The target is a TFIIS-type domain-containing protein from Halorubraceae, possibly just one domain of it. The nanobody discussed here sits on a site made mostly of strands and loops.

Target sequence: MSLSEYTGQTPPGFDTHTRIQRINPHQLWDRRGNTTESCINCQSEIRLSERHLIARLSQSPSGDRVTTRYLCDERCTHEWFEHNG

Starting nanobody: QVQLQESGGGLVQAGGSLRLSCAASGHTDIIDNTGWFRQAPGKEREFVGAIDFVIGITSYADSVKDRFTISRDNAKNTVYLEMNNLKPEDTAVYYCAALEFTLGPGGLLIKIIYWGQGTQVTVSS

Folding the sequences together gives this model.
């Protein structure tokens, strides 16, 4: 399954200037941290030292304002985009 | 597809300071992490420190903690290693590296590392 299919789409609950820049797996060089975030789809706790996906969202037409959202896996990603917000 | 070039190395006296730069070019938008590594003669390449662009934190090997600082410019095109209170044991070729992550078949995590060419740092006593 290709995560690149979401690039350029506006995710549910965001205005039309917000676009997916990319969705990809993420991992730290240094895994000693205890940082957690919530999956934007299912709200489960994600430990950022463990396997997860990130979605980088561009919030401006020029692409210079980028925020990050977190997803458990590819299933959560697909479900997120099928939600009508 | 990503190219990295270090600069700023040279000869410095013990107790001195030096700032290394790692300039990135190519498809840099796929890079979430930049790290600094070093290799002294006769030793294995070792981790020095890293900056994570996603969560915005830096981390350091214990041997350089409180002496070295990693930072970046606002455009993410250049990452810096500021080295202070240098010691002869810091003598090494310093490399920057960048990570790309992707998923393979069955959700297998694939990690790709792009390496710079290295820059020599020599600390004299």
């Amino acid at each position: 399954m290709s995560l690149s299919e979401y690039t350029g789409q506006t995710p549910p609950g965001f205005d039309t200037h917000t676009r997916i820049q990319r969705i990809n797996p993420h991992q730290l060089w240094d895994r000693r941290g205890n940082t957690t975030e919530s999956c934007i789809n299912c709200q489960s706790e994600i430990r950022l030292s463990e396997r997860h996906l990130i979605a980088r969202l561009s919030q401006s037409p020029s692409g210079d304002r980028v925020t990050t959202r977190y997803l458990c896996d590819e299933r959560c990603t697909h479900e997120w985009f099928e939600h009508n917000g | 597809q990503v190219q990295l070039q270090e600069s700023g190395g040279g000869l410095v006296q013990a107790g001195g300071s030096l700032r290394l730069s790692c300039a990135a070019s190519g498809h840099t938008d796929i890079i979430d992490n930049t790290g600094w590594f070093r290799q002294a003669p006769g030793k294995e390449r070792e981790f020095v420190g890293a900056i994570d662009f996603v969560i915005g934190i830096t981390s350091y090997a214990d041997s350089v903690k409180d002496r070295f600082t990693i930072s970046r410019d606002n455009a993410k095109n250049t990452v810096y290693l500021e080295m202070n209170n240098l010691k002869p044991e810091d003598t090494a070729v310093y490399y920057c590296a960048a990570l790309e992550f992707t998923l393979g078949p069955g959700g297998l995590l694939i990690k790709i590392i792009y390496w710079g060419q290295g820059t020599q740092v020599t600390v004299s006593s």

All structures and binding effects here come from computation, not measurement. Numbering runs sequentially along each chain, not by an antibody scheme.

At the start, binder Asn33, Phe37, Ala50, Ala97, Leu99 and Ile113 surround target Trp29, while CDR2 covers target His26 and Leu28 and CDR3 reaches target Pro25. Each design mutates the incumbent, meaning the best binder so far.

## Design 1: positions 97, 99 and 108

In p.Ala97Ser/p.Leu99Ile/p.Leu108Ala, the first two original residues lie against target Trp29, while Leu108 has no steady contact. As a result of these mutations, predicted affinity is lost. The variant cannot be placed reliably, so its contacts are unknown; disturbed packing around the tryptophan is one possible cause.

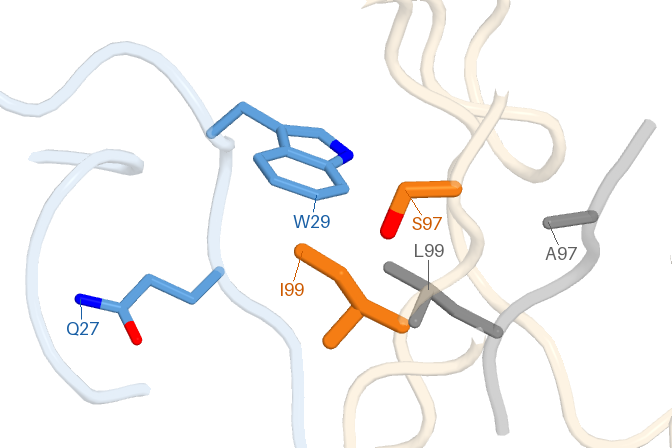
Mutations p.Leu99Ile/p.Ala97Ser, with old side chains in gray, new ones in orange, and target Gln27 and Trp29 in blue. Each close-up shows one of several predicted models, with close polar atoms joined by dashes; some don't hold up in repeat predictions, and the text doesn't count them.

## Design 2: positions 32 and 35

Next is p.Asp32Phe/p.Gly35Pro in CDR1. Asp32 forms salt bridges with target Arg22 and Arg56 and hydrogen-bonds to target Asn24; Gly35 grazes target Trp29. With this pair, modelled affinity falls. Phe32 rests on target Asn24, His26 and Ile54, Pro35 makes no steady contact, and binder Ser59 and Ala97 also lose interactions. The new packing probably fails to repay the lost salt bridges, and proline may strain the backbone.

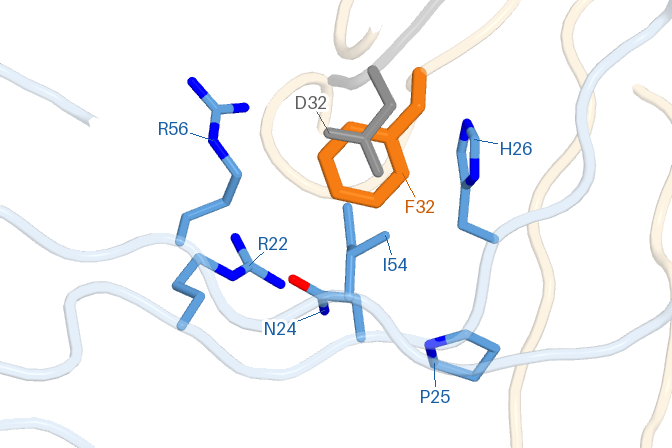
Mutation p.Asp32Phe among target Arg22, Asn24, His26, Ile54 and Arg56.

## Design 3: positions 52 and 103

Before p.Asp52Ser/p.Leu103Phe, Asp52 hydrogen-bonds to target His26 and touches target Leu28, while Leu103 lies on target Pro25 and Glu74. The computed verdict is a large loss. No trustworthy complex emerges. Serine may be too short to keep the histidine bond, though either mutation could be responsible.

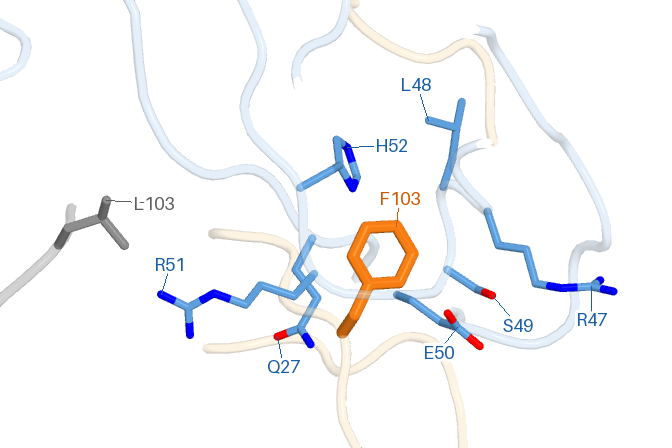
Mutation p.Leu103Phe, with the variant overlaid on the earlier design's pose, near target Gln27, Leu48 and Arg51.

## Design 4: positions 59, 107 and 109

The set p.Ser59Phe/p.Gly107Leu/p.Leu109Ile replaces a serine hydrogen-bonded to target Asp30, a glycine whose backbone bonds to target Arg51, and a leucine on target Pro25. As a result, much predicted affinity is lost. The binding mode is uncertain, but phenylalanine lacks serine's hydroxyl, and replacing glycine may restrict the CDR3 loop.

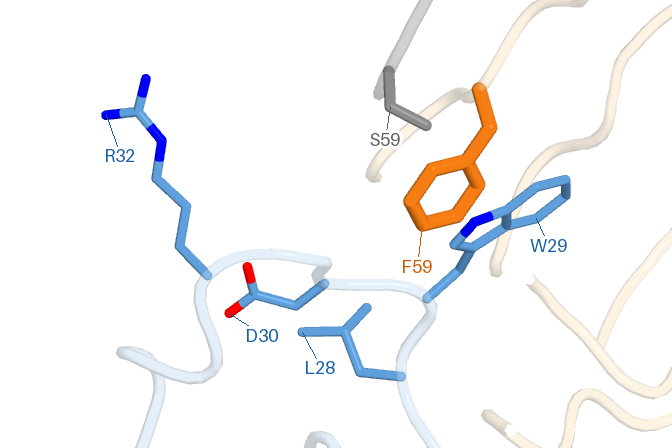
Mutation p.Ser59Phe beside target Leu28, Trp29, Asp30 and Arg32.

## Design 5: positions 99 and 101

In p.Leu99Phe/p.Phe101Leu, two CDR3 side chains trade places. Leu99 contacts target Trp29, and Phe101 spans target Pro25, His26 and Gln27. With the swap, expected affinity falls sharply. There is no dependable structure to inspect, but overall composition is unchanged, so the placement of each shape presumably matters.

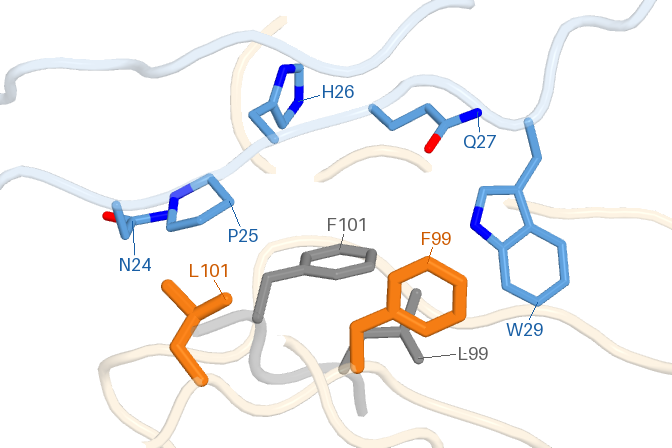
Mutations p.Leu99Phe/p.Phe101Leu with target Pro25, His26, Gln27 and Trp29.

## Design 6: positions 33 and 99

Both residues replaced by p.Asn33Asp/p.Leu99Ile touch target Trp29, and Asn33 also hydrogen-bonds to the backbone of target Gln27. The predicted verdict is a large loss. Contacts cannot be assigned with confidence. Aspartate removes the amide donor and puts a negative charge beside the tryptophan, a plausible cost, although Ile99 may contribute.

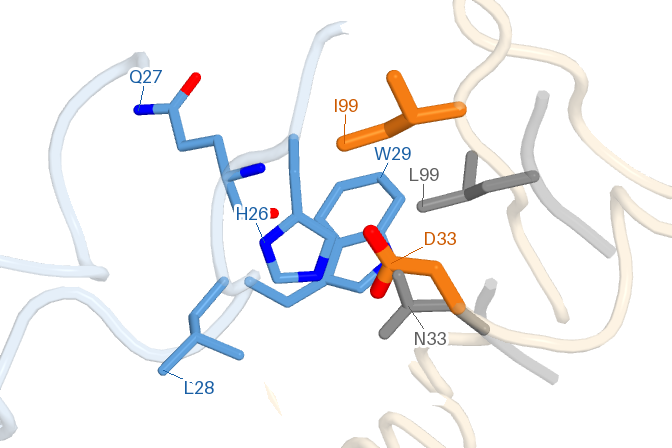
Mutations p.Asn33Asp/p.Leu99Ile along target His26 through Trp29.

## Design 7: positions 103 and 107

The pair p.Leu103Val/p.Gly107Ser alters the leucine on target Pro25 and Glu74 and the glycine bonded to target Arg51. As a result, computed affinity is lost. The model settles on no convincing arrangement. Valine's shorter reach and the loss of glycine's flexibility are both candidate explanations.

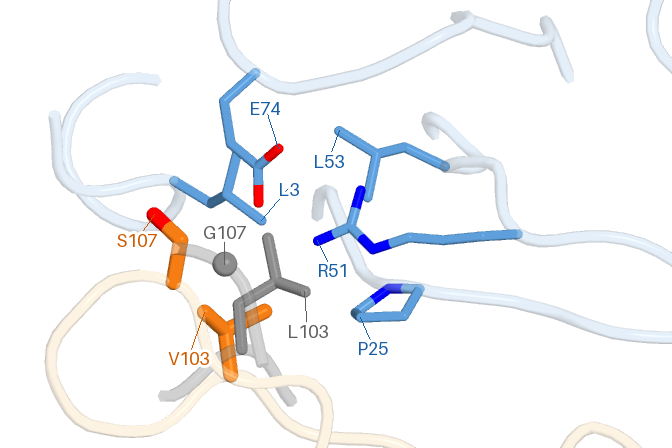
Mutations p.Leu103Val/p.Gly107Ser near target Pro25, Arg51 and Glu74.

## Design 8: positions 55 and 108

For p.Ile55Glu/p.Leu108Tyr, the outgoing Ile55 sits against target Leu28, and Leu108 has no regular partner. With these mutations, predicted affinity falls steeply. The variant's placement is unreliable, but a carboxylate facing a leucine would likely shed water without gaining a polar partner.

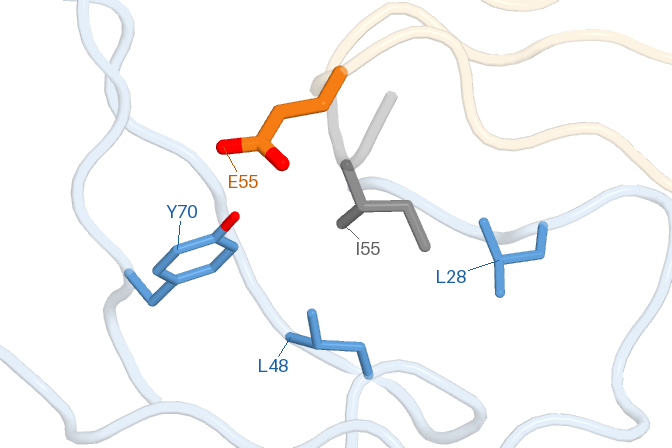
Mutation p.Ile55Glu, with the variant superimposed on the earlier design's pose, near target Leu28, Leu48 and Tyr70.

## Design 9: positions 99, 103 and 109

Three CDR3 leucines change in p.Leu99Lys/p.Leu103Trp/p.Leu109Arg. Leu99 touches target Trp29, the other two touch target Pro25, and Leu103 also meets target Glu74. The computed verdict is a gain, and this becomes the incumbent.

Lys99 stays against target Trp29 and adds a hydrogen bond to the backbone of target Gln27. Trp103 spreads over target Leu3, Asn24, Pro25, Leu53 and Glu74 and bonds to the backbone of target Ile23. Arg109 keeps the proline contact and forms a salt bridge with target Glu74, despite the like charge of target Arg51 nearby. Each new side chain combines packing surface with a polar donor, which probably suits this mixed surface, but none can be credited alone.

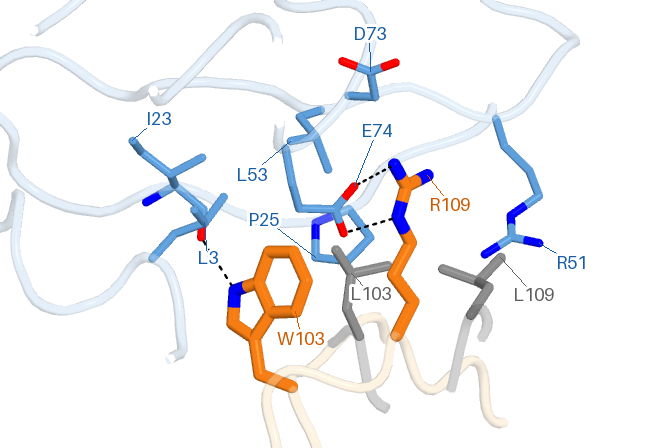
Mutations p.Leu103Trp/p.Leu109Arg among target Leu3, Ile23, Pro25, Arg51, Leu53 and Glu74.

## Design 10: positions 52, 59 and 109

In p.Asp52Val/p.Ser59Arg/p.Arg109Ile, the outgoing residues make polar contacts with target His26, Asp30 and Glu74, respectively. As a result of the changes, a great deal of modelled affinity is lost. No reliable complex is available, but valine and isoleucine side chains can form neither hydrogen bonds nor salt bridges, which likely matters here.

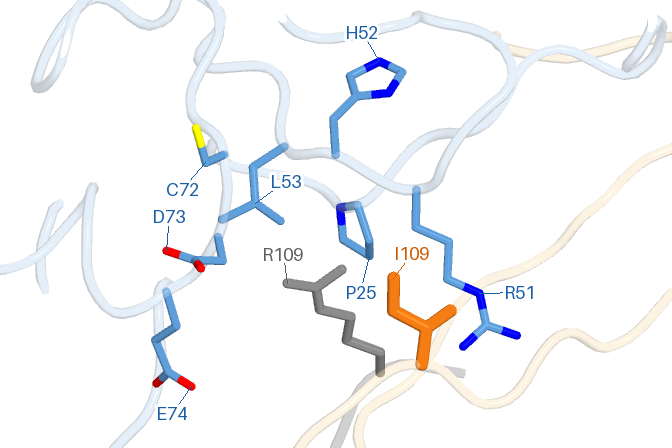
Mutation p.Arg109Ile near target Pro25, Arg51 and Glu74.

## Design 11: positions 50 and 59

The CDR2 pair p.Ala50Ile/p.Ser59Tyr enlarges an alanine touching target Trp29 and the serine bonded to target Asp30. With both, predicted affinity falls. Ile50 still meets the tryptophan, while Tyr59 lies on target Leu28 and Asp30 without the hydrogen bond. Binder Phe47 also leaves that aspartate, so the added bulk may be shifting this part of the interface.

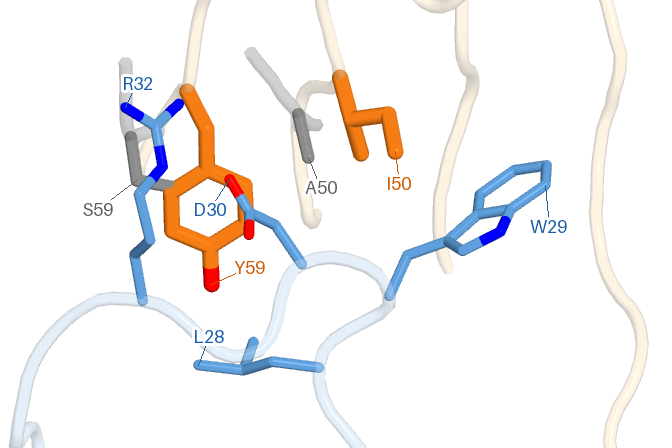
Mutations p.Ala50Ile/p.Ser59Tyr beside target Leu28, Trp29 and Asp30.

## Design 12: positions 33 and 57

Before p.Asn33Gln/p.Ile57Leu, Asn33 hydrogen-bonds to target Gln27 and Trp29, and Ile57 touches target Thr35. The predicted verdict is neutral, so the incumbent stays. Gln33 bonds to the backbone of both partners, Leu57 moves to target Leu28, and binder Lys99 loses its bond to target Gln27. It looks like an even trade.

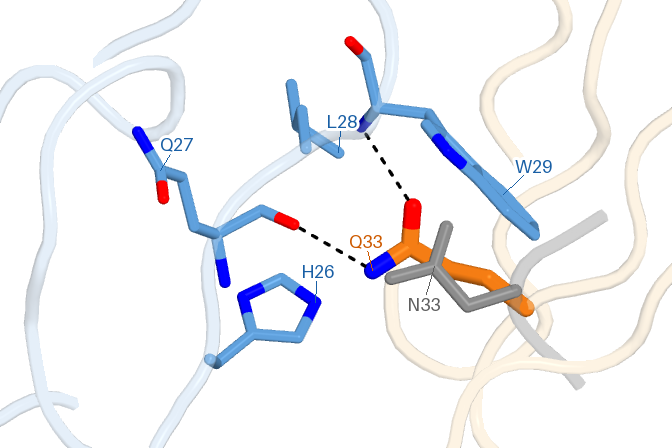
Mutation p.Asn33Gln along target His26 through Trp29.

## Design 13: positions 59 and 109

The pair p.Ser59His/p.Arg109Ser changes the partners of target Asp30 and Glu74. As a result, much of the expected affinity is lost. His59 touches target Leu28 and Asp30 without hydrogen bonding. Ser109 bonds to target Arg51, but the salt bridge is gone, and binder Trp103 loses target Leu53 and Glu74. The arginine may therefore also help seat that tryptophan.

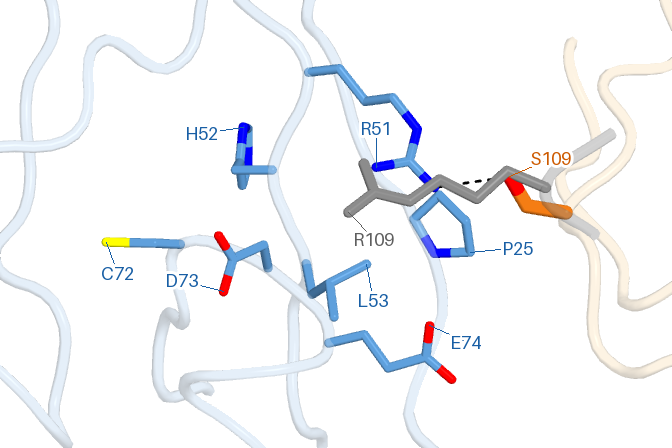
Mutation p.Arg109Ser near target Pro25, Arg51, Leu53 and Glu74.

## Design 14: positions 98, 101 and 113

In p.Ala98Val/p.Phe101Leu/p.Ile113Met, the old Ala98 brushes target Trp29, Ile113 rests against it, and Phe101 covers target Pro25 through Gln27. With these mutations, computed affinity falls. Val98 and Met113 only skim the tryptophan, Leu101 loses target Gln27, and binder Trp103 loses its bond to target Ile23. A looser CDR3 fit is the likely cause.

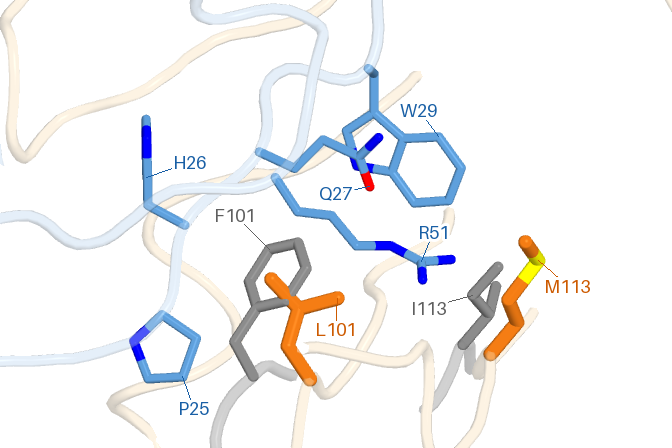
Mutations p.Phe101Leu/p.Ile113Met, with the old binder overlaid on the new pose, near target Pro25, His26, Gln27 and Trp29.

## Design 15: positions 33 and 111

Next comes p.Asn33Gln/p.Lys111Glu. Asn33 bonds to target Gln27 and Trp29, while Lys111 sits near target Arg31. The modelled verdict is a gain, and both mutations carry forward. Gln33 makes the same backbone bonds as in design 12, again with binder Lys99 losing its own, and Glu111 has no steady contact. Since Gln33 was part of a neutral pair there, relief of charge repulsion at position 111 is a reasonable, though unproven, explanation.

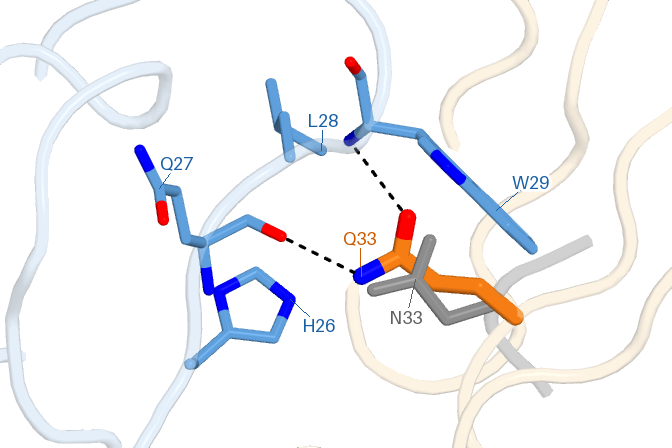
Mutation p.Asn33Gln beside target Gln27, Leu28 and Trp29.

## Design 16: positions 54 and 101

In p.Val54Ile/p.Phe101His, the outgoing Val54 touches the target's own Ile54, and Phe101 covers target Pro25 through Gln27. As a result of the pair, predicted affinity is gained, giving a new incumbent. Binder Ile54 keeps valine's contact and reaches target Arg56, while His101 retains target Pro25 and His26. Binder Ala50 leaves target Trp29. Extra reach at 54, a flat but more polar ring at 101, or both may help.

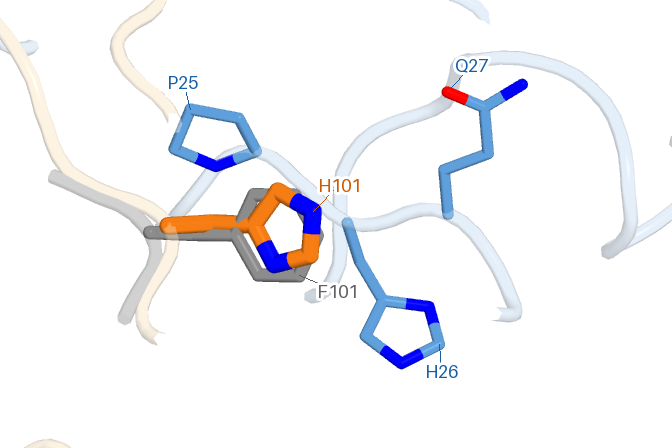
Mutation p.Phe101His against target Pro25, His26 and Gln27.

## Design 17: positions 105 and 113

The pair p.Pro105Tyr/p.Ile113Val replaces a proline with no steady target contact and an isoleucine on target Trp29. With it, modelled affinity falls sharply. Tyr105 finds no partner, and Val113 keeps the tryptophan contact. Binder Ser59 and Trp103 lose hydrogen bonds to target Asp30 and Ile23, although binder Asp32 regains its salt bridge with target Arg22. Perhaps the proline holds CDR3 in shape.

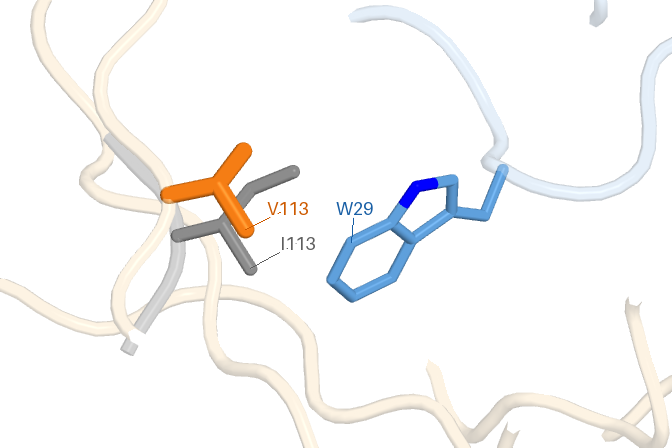
Mutation p.Ile113Val beside target Trp29.

## Design 18: positions 30 and 113

Before p.Ile30Phe/p.Ile113Val, Ile30 has no consistent partner and Ile113 touches target Trp29. The computed verdict is neutral, and the incumbent stands. Phe30 just grazes target Arg22 and Asn24, and Val113 stays on the tryptophan. Valine thus seems tolerable, which points toward the proline replacement as the problem in design 17.

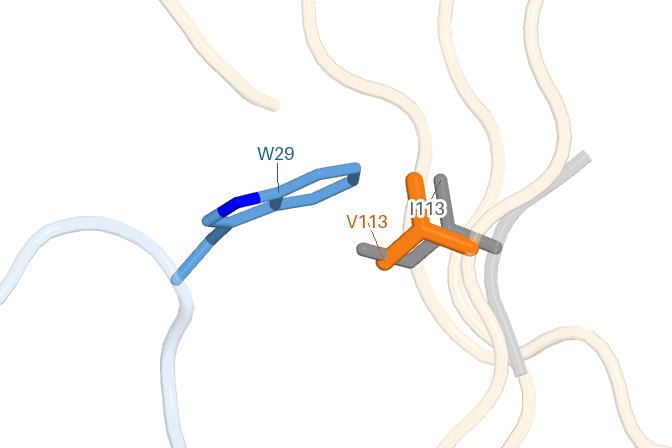
Mutation p.Ile113Val with target Trp29.

## What the predictions favor

The best overall is design 16, carrying p.Asn33Gln/p.Val54Ile/p.Leu99Lys/p.Phe101His/p.Leu103Trp/p.Leu109Arg/p.Lys111Glu. It is predicted to bind far better than the start, with a confidently modelled interface.

Final nanobody: QVQLQESGGGLVQAGGSLRLSCAASGHTDIIDQTGWFRQAPGKEREFVGAIDFIIGITSYADSVKDRFTISRDNAKNTVYLEMNNLKPEDTAVYYCAAKEHTWGPGGLRIEIIYWGQGTQVTVSS

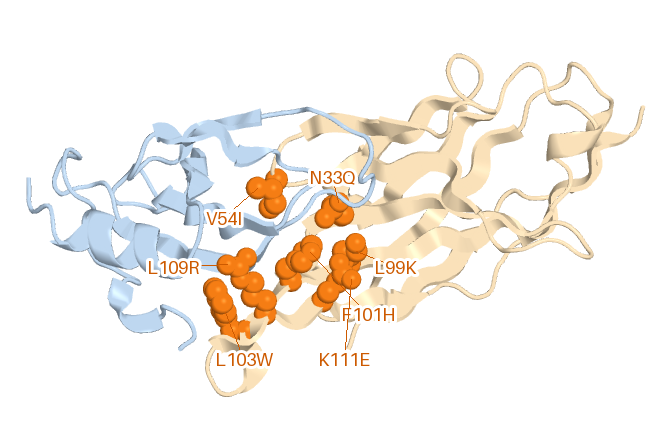
The whole final complex, with the target pale blue, the binder pale orange, and side chains that differ from the start as orange spheres.

Because mutations always come in groups, individual preferences are inferences. The predictions favor enclosing target Trp29 with binder Gln33, Phe37, Ala97, Lys99 and Ile113, with an amide at 33 to bond to the target backbone. Around target Pro25, they favor a flat ring at binder position 101, a large aromatic donor at 103, and a long cation at 109 that reaches target Glu74.

In CDR2, they favor aliphatic side chains at 54 and 55, plus the small, polar Asp52 and Ser59 to bond to target His26 and Asp30. Acidic residues suit the nearby arginines: in the final model, binder Glu111 and Asp62 pair with target Arg31 and Arg32.

On the binder, the predictions argue against bulk at 59, negative charge at 33 or 55, leucine at 101, giving up the salt bridge at 109, and replacing Pro105 or Gly107, which probably shape the loop that presents Trp103.